Student: The target is the bacterial enzyme 6-carboxy-5,6,7,8-tetrahydropterin synthase: MEKEVCTLTRVYRFSAAHRLHSPRYSDEENRRIFGKCNNPKGHGHDYYIEVTVTGNIDSETGMIVSVDYLDRVVKEIIDELDHKRLDIEVPYFMEFQPSGENIVKYLWLQLEQRIKGVKLFHLKLWETRDNYFEFFKEE

The starting design is a 63-residue minibinder: QSLSELPSEKFELDDYNYAIIYYDPETGEAWLHISSYEIGGEGFFEFYDNLDEAYEALEEYAR

Predicted complex (target, then binder):
Amino acid sequence: MEKEVCTLTRVYRFSAAHRLHSPRYSDEENRRIFGKCNNPKGHGHDYYIEVTVTGNIDSETGMIVSVDYLDRVVKEIIDELDHKRLDIEVPYFMEFQPSGENIVKYLWLQLEQRIKGVKLFHLKLWETRDNYFEFFKEE
Amino acid sequence: QSLSELPSEKFELDDYNYAIIYYDPETGEAWLHISSYEIGGEGFFEFYDNLDEAYEALEEYAR
């Protein structure tokens, strides 16, 4: 039997700078591996995050979640990243490289703890028009 | 210091694109943010040693 799935996707934007650097590499290796992202003063992007949630359609409201509720939860989290230098202002990124992979994983961990009443289904983070990162969990 | 807390100046590039220059008066450093009013537009930040360099870069983008 086919399982019916209903999702809602909302798109949010935040702007952040980051530096990728490893003390285990020489300066030349860091520049070669990380390119522009190794600039000691940082480099940044406008990020777009597609947040997808799933849940049952409420019989009273006809919705799986209030859009206003979802927007408040997501915006509180991304506001902690917005207009920040991630590697020096956000504690998580003092320990983990603020790569697109780690940023989308971080957002998953934060959203998963905060969203109630629906399930976080999928994240897609656009760093440039040429690349994006996806994160989801399989059951 | 957070970029959002720095003094800044906004410039309209065209109907869809804008720039913001952020300036840190304690270090003399600056950032140029090129961005778009449209969802999905590509935007980025670039760092400069001083305001003059940021303004020069802005002029190049505005051409």
């Amino acid at each position: 039997m086919e399982k019916e799935v209903c999702t809602l996707t909302r798109v949010y934007r935040f702007s952040a700078a980051h530096r990728l650097h490893s003390p285990r590499y020489s300066d030349e290796e860091n520049r070669r591996i990380f390119g522009k992202c190794n600039n000691p003063k940082g480099h940044g992007h406008d990020y777009y995050i597609e947040v997808t949630v799933t849940g049952n359609i409420d019989s009273e409201t006809g919705m799986i979640v209030s859009v206003d509720y979802l927007d408040r939860v997501v915006k509180e989290i991304i506001d902690e990243l917005d207009h920040k230098r991630l590697d020096i202002e956000v504690p998580y990124f003092m320990e983990f490289q603020p790569s697109g992979e780690n940023i989308v994983k971080y957002l998953w961990l934060q959203l998963e703890q905060r969203i109630k009443g629906v399930k976080l289904f999928h994240l897609k983070l656009w760093e440039t028009r040429d690349n994006y990162f996806e994160f989801f969990k399989e059951e | 210091q957070s970029l959002s807390e720095l003094p800044s100046e906004k410039f309209e590039l065209d109907d869809y694109n804008y720039a913001i220059i952020y300036y840190d008066p304690e270090t003399g450093e600056a950032w140029l943010h090129i961005s778009s009013y449209e969802i999905g537009g590509e935007g980025f930040f670039e760092f400069y040693d001083n305001l003059d360099e940021a303004y020069e870069a802005l002029e190049e983008y505005a051409r």

Where do they meet?

Tutor: The structures and outcomes here are predictions, with no experimental affinity data behind them. The binder's fourth strand and the preceding loop run along target Gly44 to Tyr48, forming backbone hydrogen bonds. Its third strand reaches target Arg13, Asp46 and Lys41, while its N-terminus lies against target His83. Each design is compared with the parent, the best so far.

Student: How do threonine in place of binder Gln1 and arginine in place of Glu38 affect complex formation?

Tutor: They are predicted to leave it about the same, so the parent stays. Thr1 only grazes target Glu89, as glutamine does. Arg38 hydrogen-bonds to target Tyr48, but through its backbone, which needs no particular side chain.

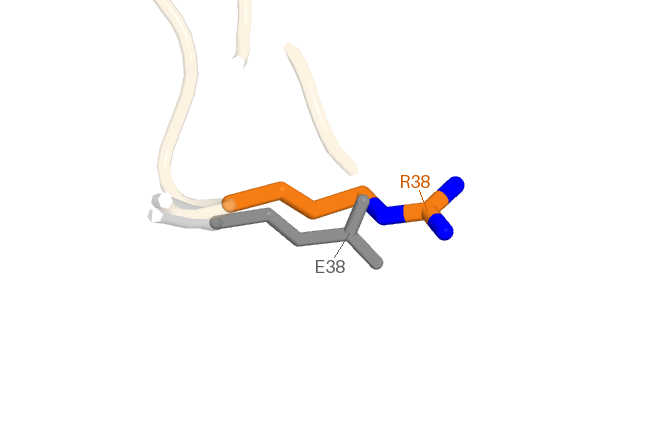
Arginine in place of binder Glu38, with the old side chain gray and the new orange; target residues, blue in these close-ups, are too distant to appear here. These views use one predicted model apiece and draw its polar contacts as dashes; the text follows the consensus of the predictions, so the two can differ.

Student: Do alanine in place of Gly41 and leucine in place of Phe45 loosen the binder's hold?

Tutor: No, the predicted hold is firmer, and this becomes the parent. Ala41 keeps the backbone bond to target Tyr48. Leu45 gives up the ring's contact with target His83 but still rests against Ser15, Ala16 and Gly44. A smaller hydrophobic group may fit there more easily, though either mutation could be responsible.

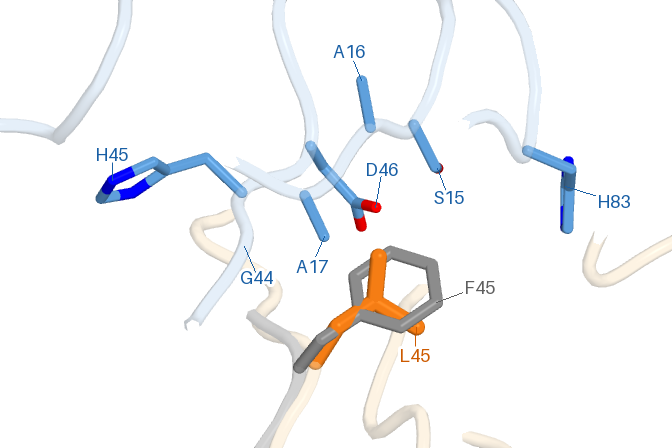
Leucine in place of binder Phe45, near target Ser15, Ala16, Gly44 and His83.

Student: Does isoleucine in place of Leu3 strengthen binding?

Tutor: Yes, in the prediction, and it is carried forward. Both residues lie against target His83 and bond to it backbone to backbone, so the contacts don't explain the gain.

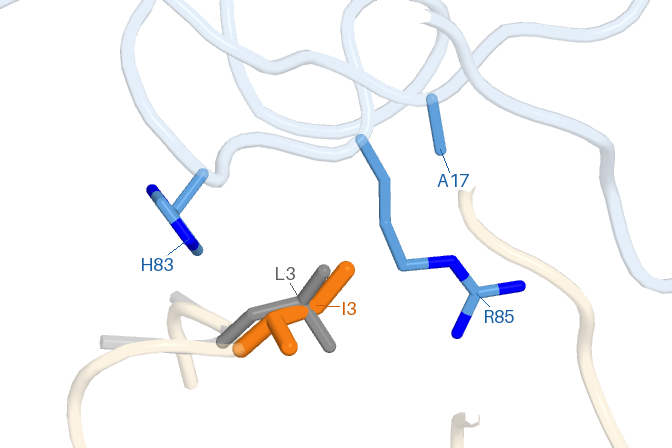
Isoleucine in place of binder Leu3, near target Ala17, His83 and Arg85.

Student: Are threonine in place of Glu38, methionine in place of Phe44 and histidine in place of Leu45 harmful or helpful?

Tutor: Very harmful, apparently: the model cannot place the binder reliably. In the parent, Glu38 bonds to target Tyr48 through its backbone, Phe44 hardly reaches the target, and Leu45 covers target Ser15, Ala16 and Gly44. A polar ring may suit that patch poorly, but the mutations can't be separated.

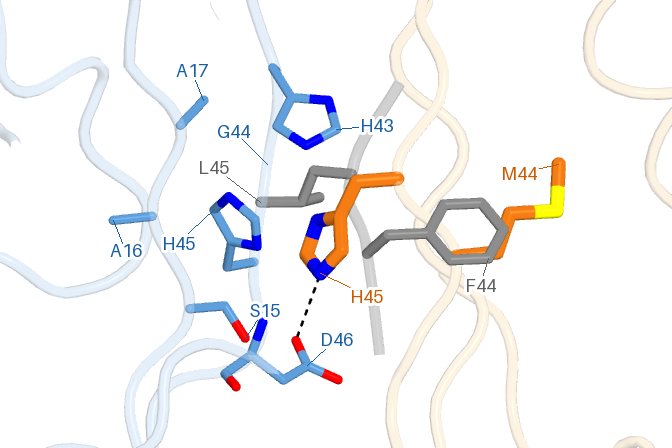
Histidine and methionine in place of binder Leu45 and Phe44, near target Ser15 to Ala17 and His43 to Asp46.

Student: Are tyrosine in place of Gln1, lysine in place of Ser35 and glutamine in place of Phe47 expected to enhance or reduce affinity?

Tutor: They are expected to reduce it greatly, again leaving no dependable arrangement. The parent's Gln1 is peripheral, Phe47 leans on target Lys41, and Ser35 hydrogen-bonds to target Arg13 and Asp46. A long, positive lysine could crowd that spot and repel the arginine, though it isn't tested alone.

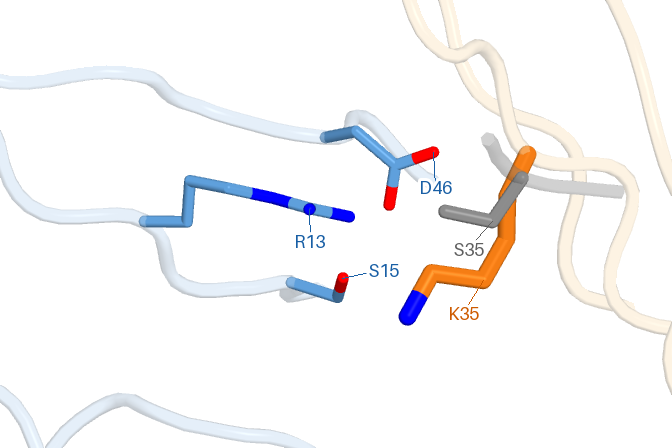
Lysine in place of binder Ser35, near target Arg13, Ser15 and Asp46.

Student: What do aspartates in place of Tyr37 and Glu42 do to complex formation?

Tutor: It is predicted to be disfavoured. Asp37 just brushes target Arg13, where tyrosine has no steady contact. Asp42 stays against target Thr128 and Arg129, adding a salt bridge and a hydrogen bond with that arginine. However, binder Ala41 loses its backbone bond to target Tyr48, which may offset those gains.

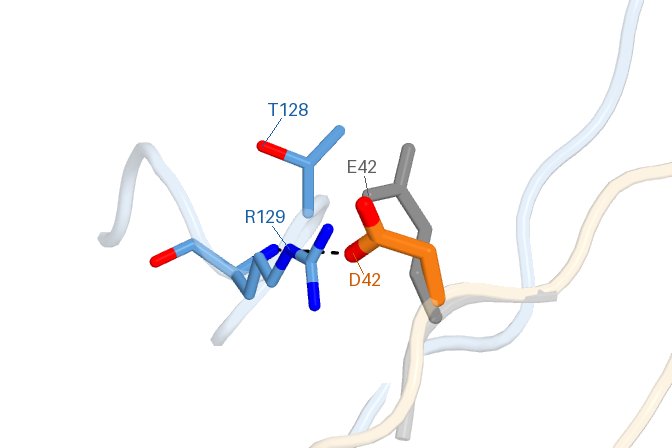
Aspartate in place of binder Glu42, beside target Thr128 and Arg129.

Student: Does tyrosine in place of Gly40 reduce the hold?

Tutor: No, the modelled hold becomes firmer, giving a new parent. Glycine scarcely reaches the target, whereas tyrosine lies against target Val11, Tyr48, Glu50 and Trp126 and hydrogen-bonds to Glu50. Binder Ile39 also reaches target Val11. Covering this largely hydrophobic patch probably outweighs the lost bond between binder Tyr18 and target Arg13.

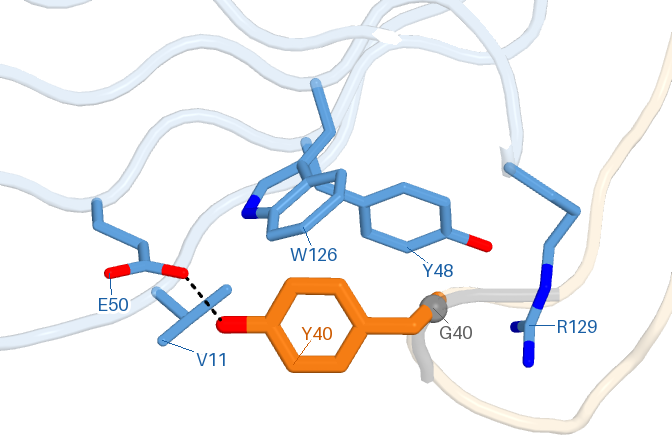
Tyrosine in place of binder Gly40, among target Val11, Tyr48, Glu50 and Trp126.

Student: Does histidine in place of Phe47 strengthen binding?

Tutor: No, predicted binding gets weaker. Either ring touches target Lys41, but the more polar histidine may be a poorer partner for lysine's hydrocarbon stem. Binder Ser2 also loses its bond to target Glu89, and binder Leu45 its contact with target Ser15.

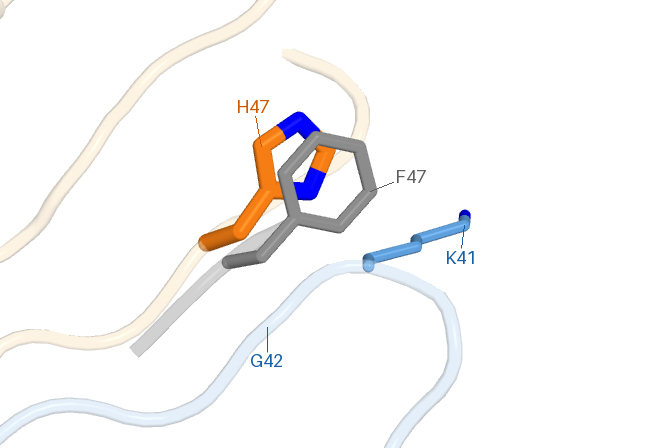
Histidine in place of binder Phe47, near target Lys41 and Gly42.

Student: Do leucine in place of Ala41 and isoleucine in place of Leu45 help or harm?

Tutor: They are predicted to do great harm. Both positions keep their backbone bonds, but Ile45 misses target Ser15 and Ala16, and binder Ile39 leaves target Val11. Isoleucine branches nearer the backbone and may lack leucine's reach, although the added bulk at 41 could also matter.

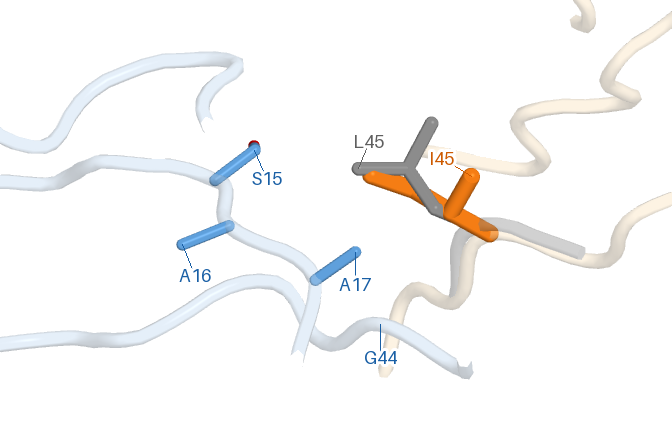
Isoleucine in place of binder Leu45, near target Ser15, Ala16 and Gly44.

Student: Should histidines in place of Tyr22 and Leu45 enhance or reduce affinity?

Tutor: A large reduction is expected. His22 keeps tyrosine's hydrogen bond to target His83. The binder's new His45 bonds to target Asp46 but loses target Ser15, Ala16 and the backbone pairing with Gly44. The binder shifts, and despite new contacts through Tyr18 and Trp31, its Ile3 and Gly43 lose their backbone pairing too. A new polar bond seems poor compensation.

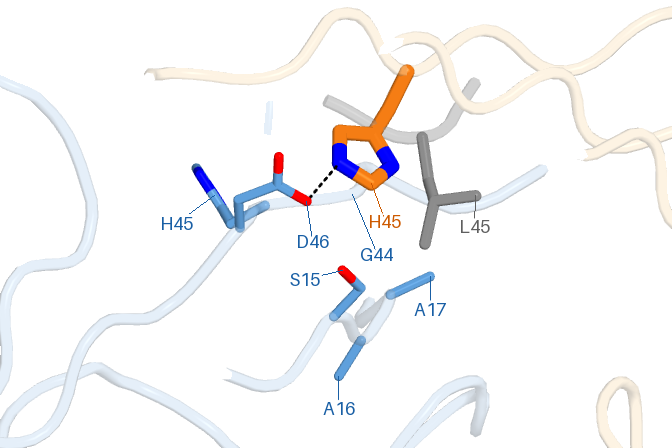
Histidine in place of binder Leu45, near target Ser15, Ala16, Gly44 and Asp46.

Student: How does complex formation respond to leucine in place of Gly43 and tyrosine in place of Phe47?

Tutor: It is predicted to be strongly disfavoured, with no trustworthy placement. The parent's Gly43 pairs with the backbone of target Asp46, where a side chain may not fit. Tyrosine only adds a hydroxyl to the ring beside target Lys41, so I suspect the leucine, without proof.

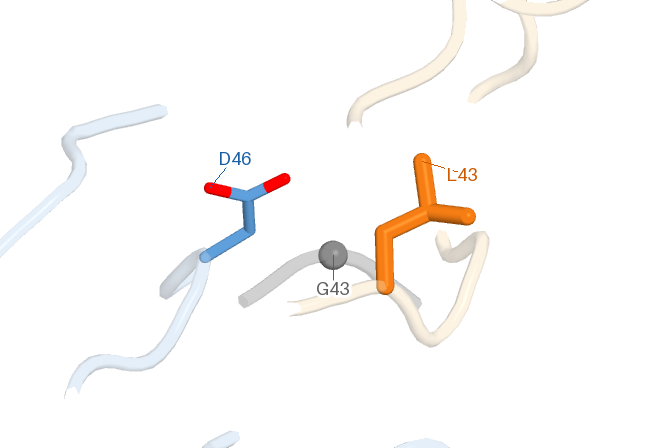
Leucine in place of binder Gly43, beside target Asp46.

Student: Do aspartates in place of Tyr37 and Glu42, with proline in place of Ile39, weaken the hold?

Tutor: No, the computed hold is firmer, and all three are kept. The contacts explain little. Asp37 has no steady partner, Asp42 keeps glutamate's contacts with target Thr128 and Arg129, and Pro39 gives up target Val11 and most contact with Tyr48. Binder Ile3 and Tyr18 gain contacts while Ala41 and Leu45 lose some. Proline may stiffen the loop, but the earlier aspartate design also lacks Tyr40, so the credit is uncertain.

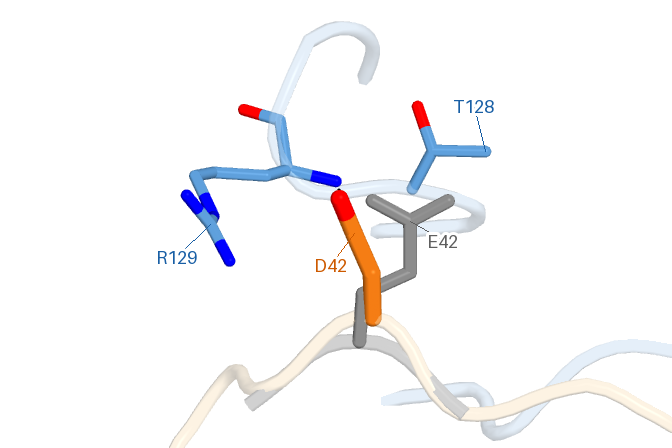
Aspartate in place of binder Glu42, with target Thr128 and Arg129.

Student: Does phenylalanine in place of Tyr22 strengthen binding?

Tutor: No, predicted binding stays about the same, and the parent stands. Without the hydroxyl, the ring rests against target His83, while binder His33 picks up a hydrogen bond to that residue. Tyrosine's bond appears replaceable.

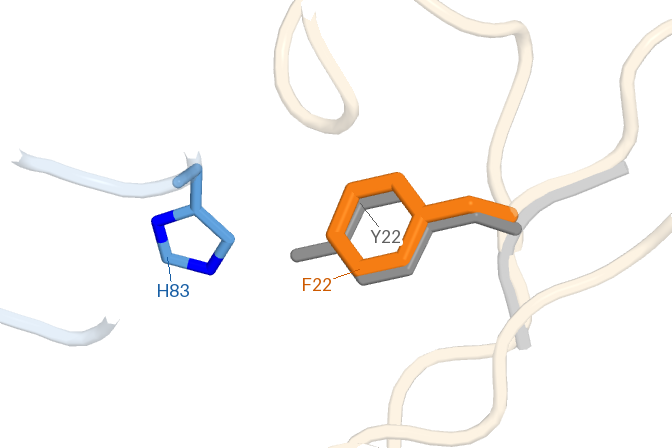
Phenylalanine in place of binder Tyr22, beside target His83.

Student: Is that phenylalanine harmful or helpful together with histidine in place of Phe47?

Tutor: Harmful, by the prediction. Phe22 again meets target His83, and His47 stays against target Lys41. Binder Leu45 regains target Ser15 and Ala16, while binder Ile3 loses target Arg85. Since Phe22 alone is neutral, histidine is the likely cause, matching its earlier result.

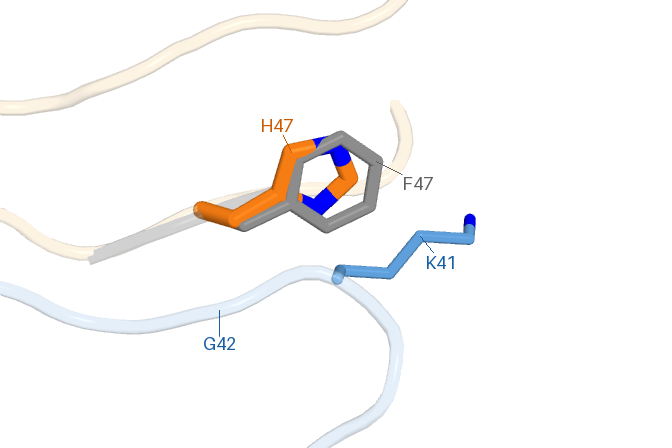
Histidine in place of binder Phe47, beside target Lys41 and Gly42.

Student: Are leucine in place of Tyr16 and glycine in place of Phe47 expected to raise or lower affinity?

Tutor: They are expected to raise it, and this becomes the parent. Neither residue at 16 has a steady target contact. Gly47 trades the ring's contact with target Lys41 for backbone bonds to target Asn39 and Gly42. Binder Glu29 settles against target Lys41 and Leu45 recovers target Ser15 and Ala16, though contacts with target Arg13 and Arg85 are lost. Removing the ring may let the backbones approach, but Leu16 could contribute.

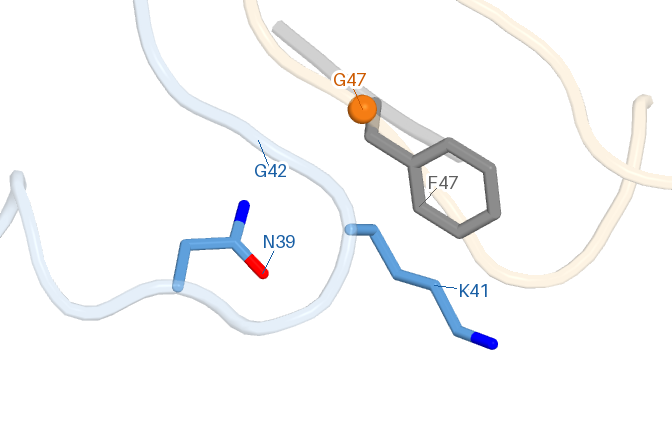
Glycine in place of binder Phe47, near target Asn39, Lys41 and Gly42.

Student: What happens to complex formation with aspartate in place of Ser35 and leucine in place of Tyr40?

Tutor: It is predicted to be strongly disfavoured. Asp35 forms a salt bridge with target Arg13 but sits near the like charge of Asp46, whereas neutral serine bonds to both. Leu40 still touches target Tyr48 and Trp126, yet loses Val11 and the hydrogen bonds to Tyr48 and Glu50. Either change could be costly.

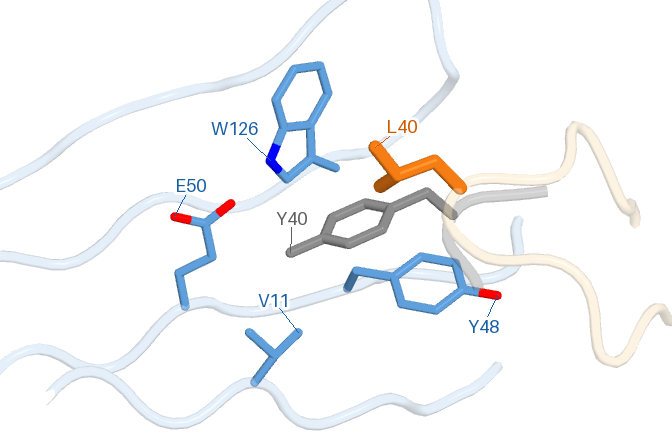
Leucine in place of binder Tyr40, near target Val11, Tyr48, Glu50 and Trp126.

Student: Does serine in place of Ala41 reduce the hold?

Tutor: No, the predicted hold is essentially unchanged, so alanine stays. Serine hydrogen-bonds to target Tyr48, which alanine only skims. That bond may merely replace one to water.

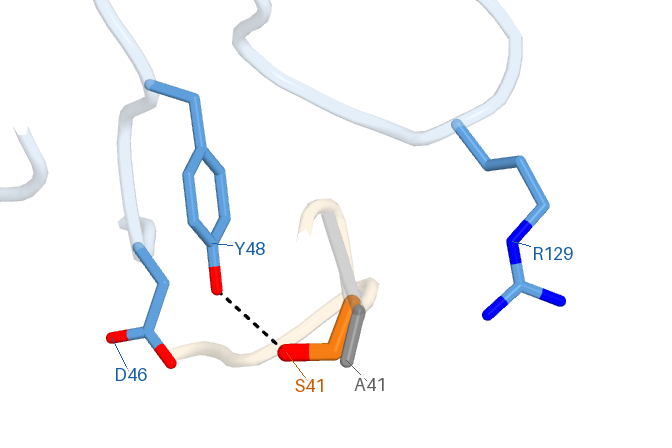
Serine in place of binder Ala41, near target Asp46, Tyr48 and Arg129.

Student: Do glutamate in place of Ser2 and aspartate in place of Glu38 strengthen binding?

Tutor: No, modelled binding gets weaker. Glu2 touches target His83 and Lys84 but lacks serine's bond to the His83 backbone. Asp38 loses the backbone bond to target Tyr48, and binder Tyr40 loses its bond to target Glu50 and its packing against Tyr48 and Trp126. That suggests a disturbed loop.

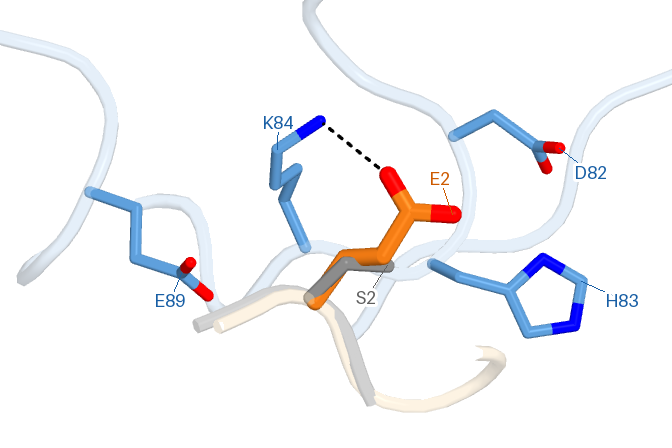
Glutamate in place of binder Ser2, near target Asp82, His83, Lys84 and Glu89.

Student: Which design is best overall?

Tutor: The one carrying Ile3, Leu16, Asp37, Pro39, Tyr40, Ala41, Asp42, Leu45 and Gly47. It is predicted to bind far better than the start, with a confidently modelled interface: QSISELPSEKFELDDLNYAIIYYDPETGEAWLHISSDEPYADGFLEGYDNLDEAYEALEEYAR

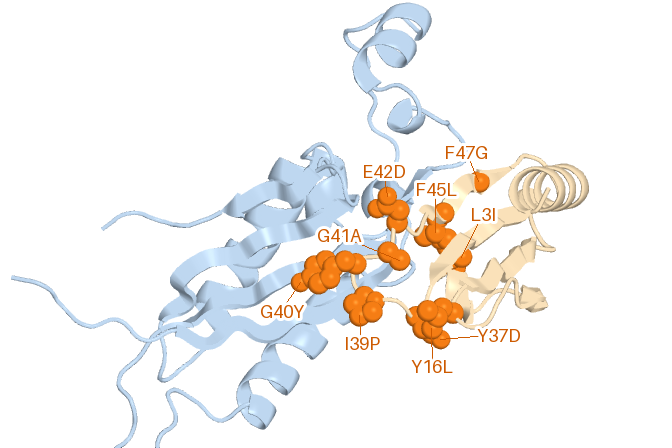
The final complex, with the target pale blue, the binder pale orange and side chains that differ from the start as orange spheres.

Student: So what does this target want from a binder?

Tutor: The predictions favour close backbone pairing, from binder Gly43, Leu45 and Gly47 to target Asp46, Gly44 and Gly42. They favour leucine at 45 beside target Ser15 and Ala16, and tyrosine at 40 to cover target Val11, Tyr48 and Trp126 while bonding to Glu50. The best design also keeps small, neutral Ser35 between target Arg13 and Asp46, Ser2 and Ile3 at target His83, and acidic side chains near target Lys41 and Arg129. Binder position 41 accepts alanine or serine, and 22 either tyrosine or phenylalanine.

They disfavour histidine at 47. Charge at 35, bulk at 41 or 43, leucine at 40, and histidine or isoleucine at 45 also look risky, although each appears only alongside other mutations.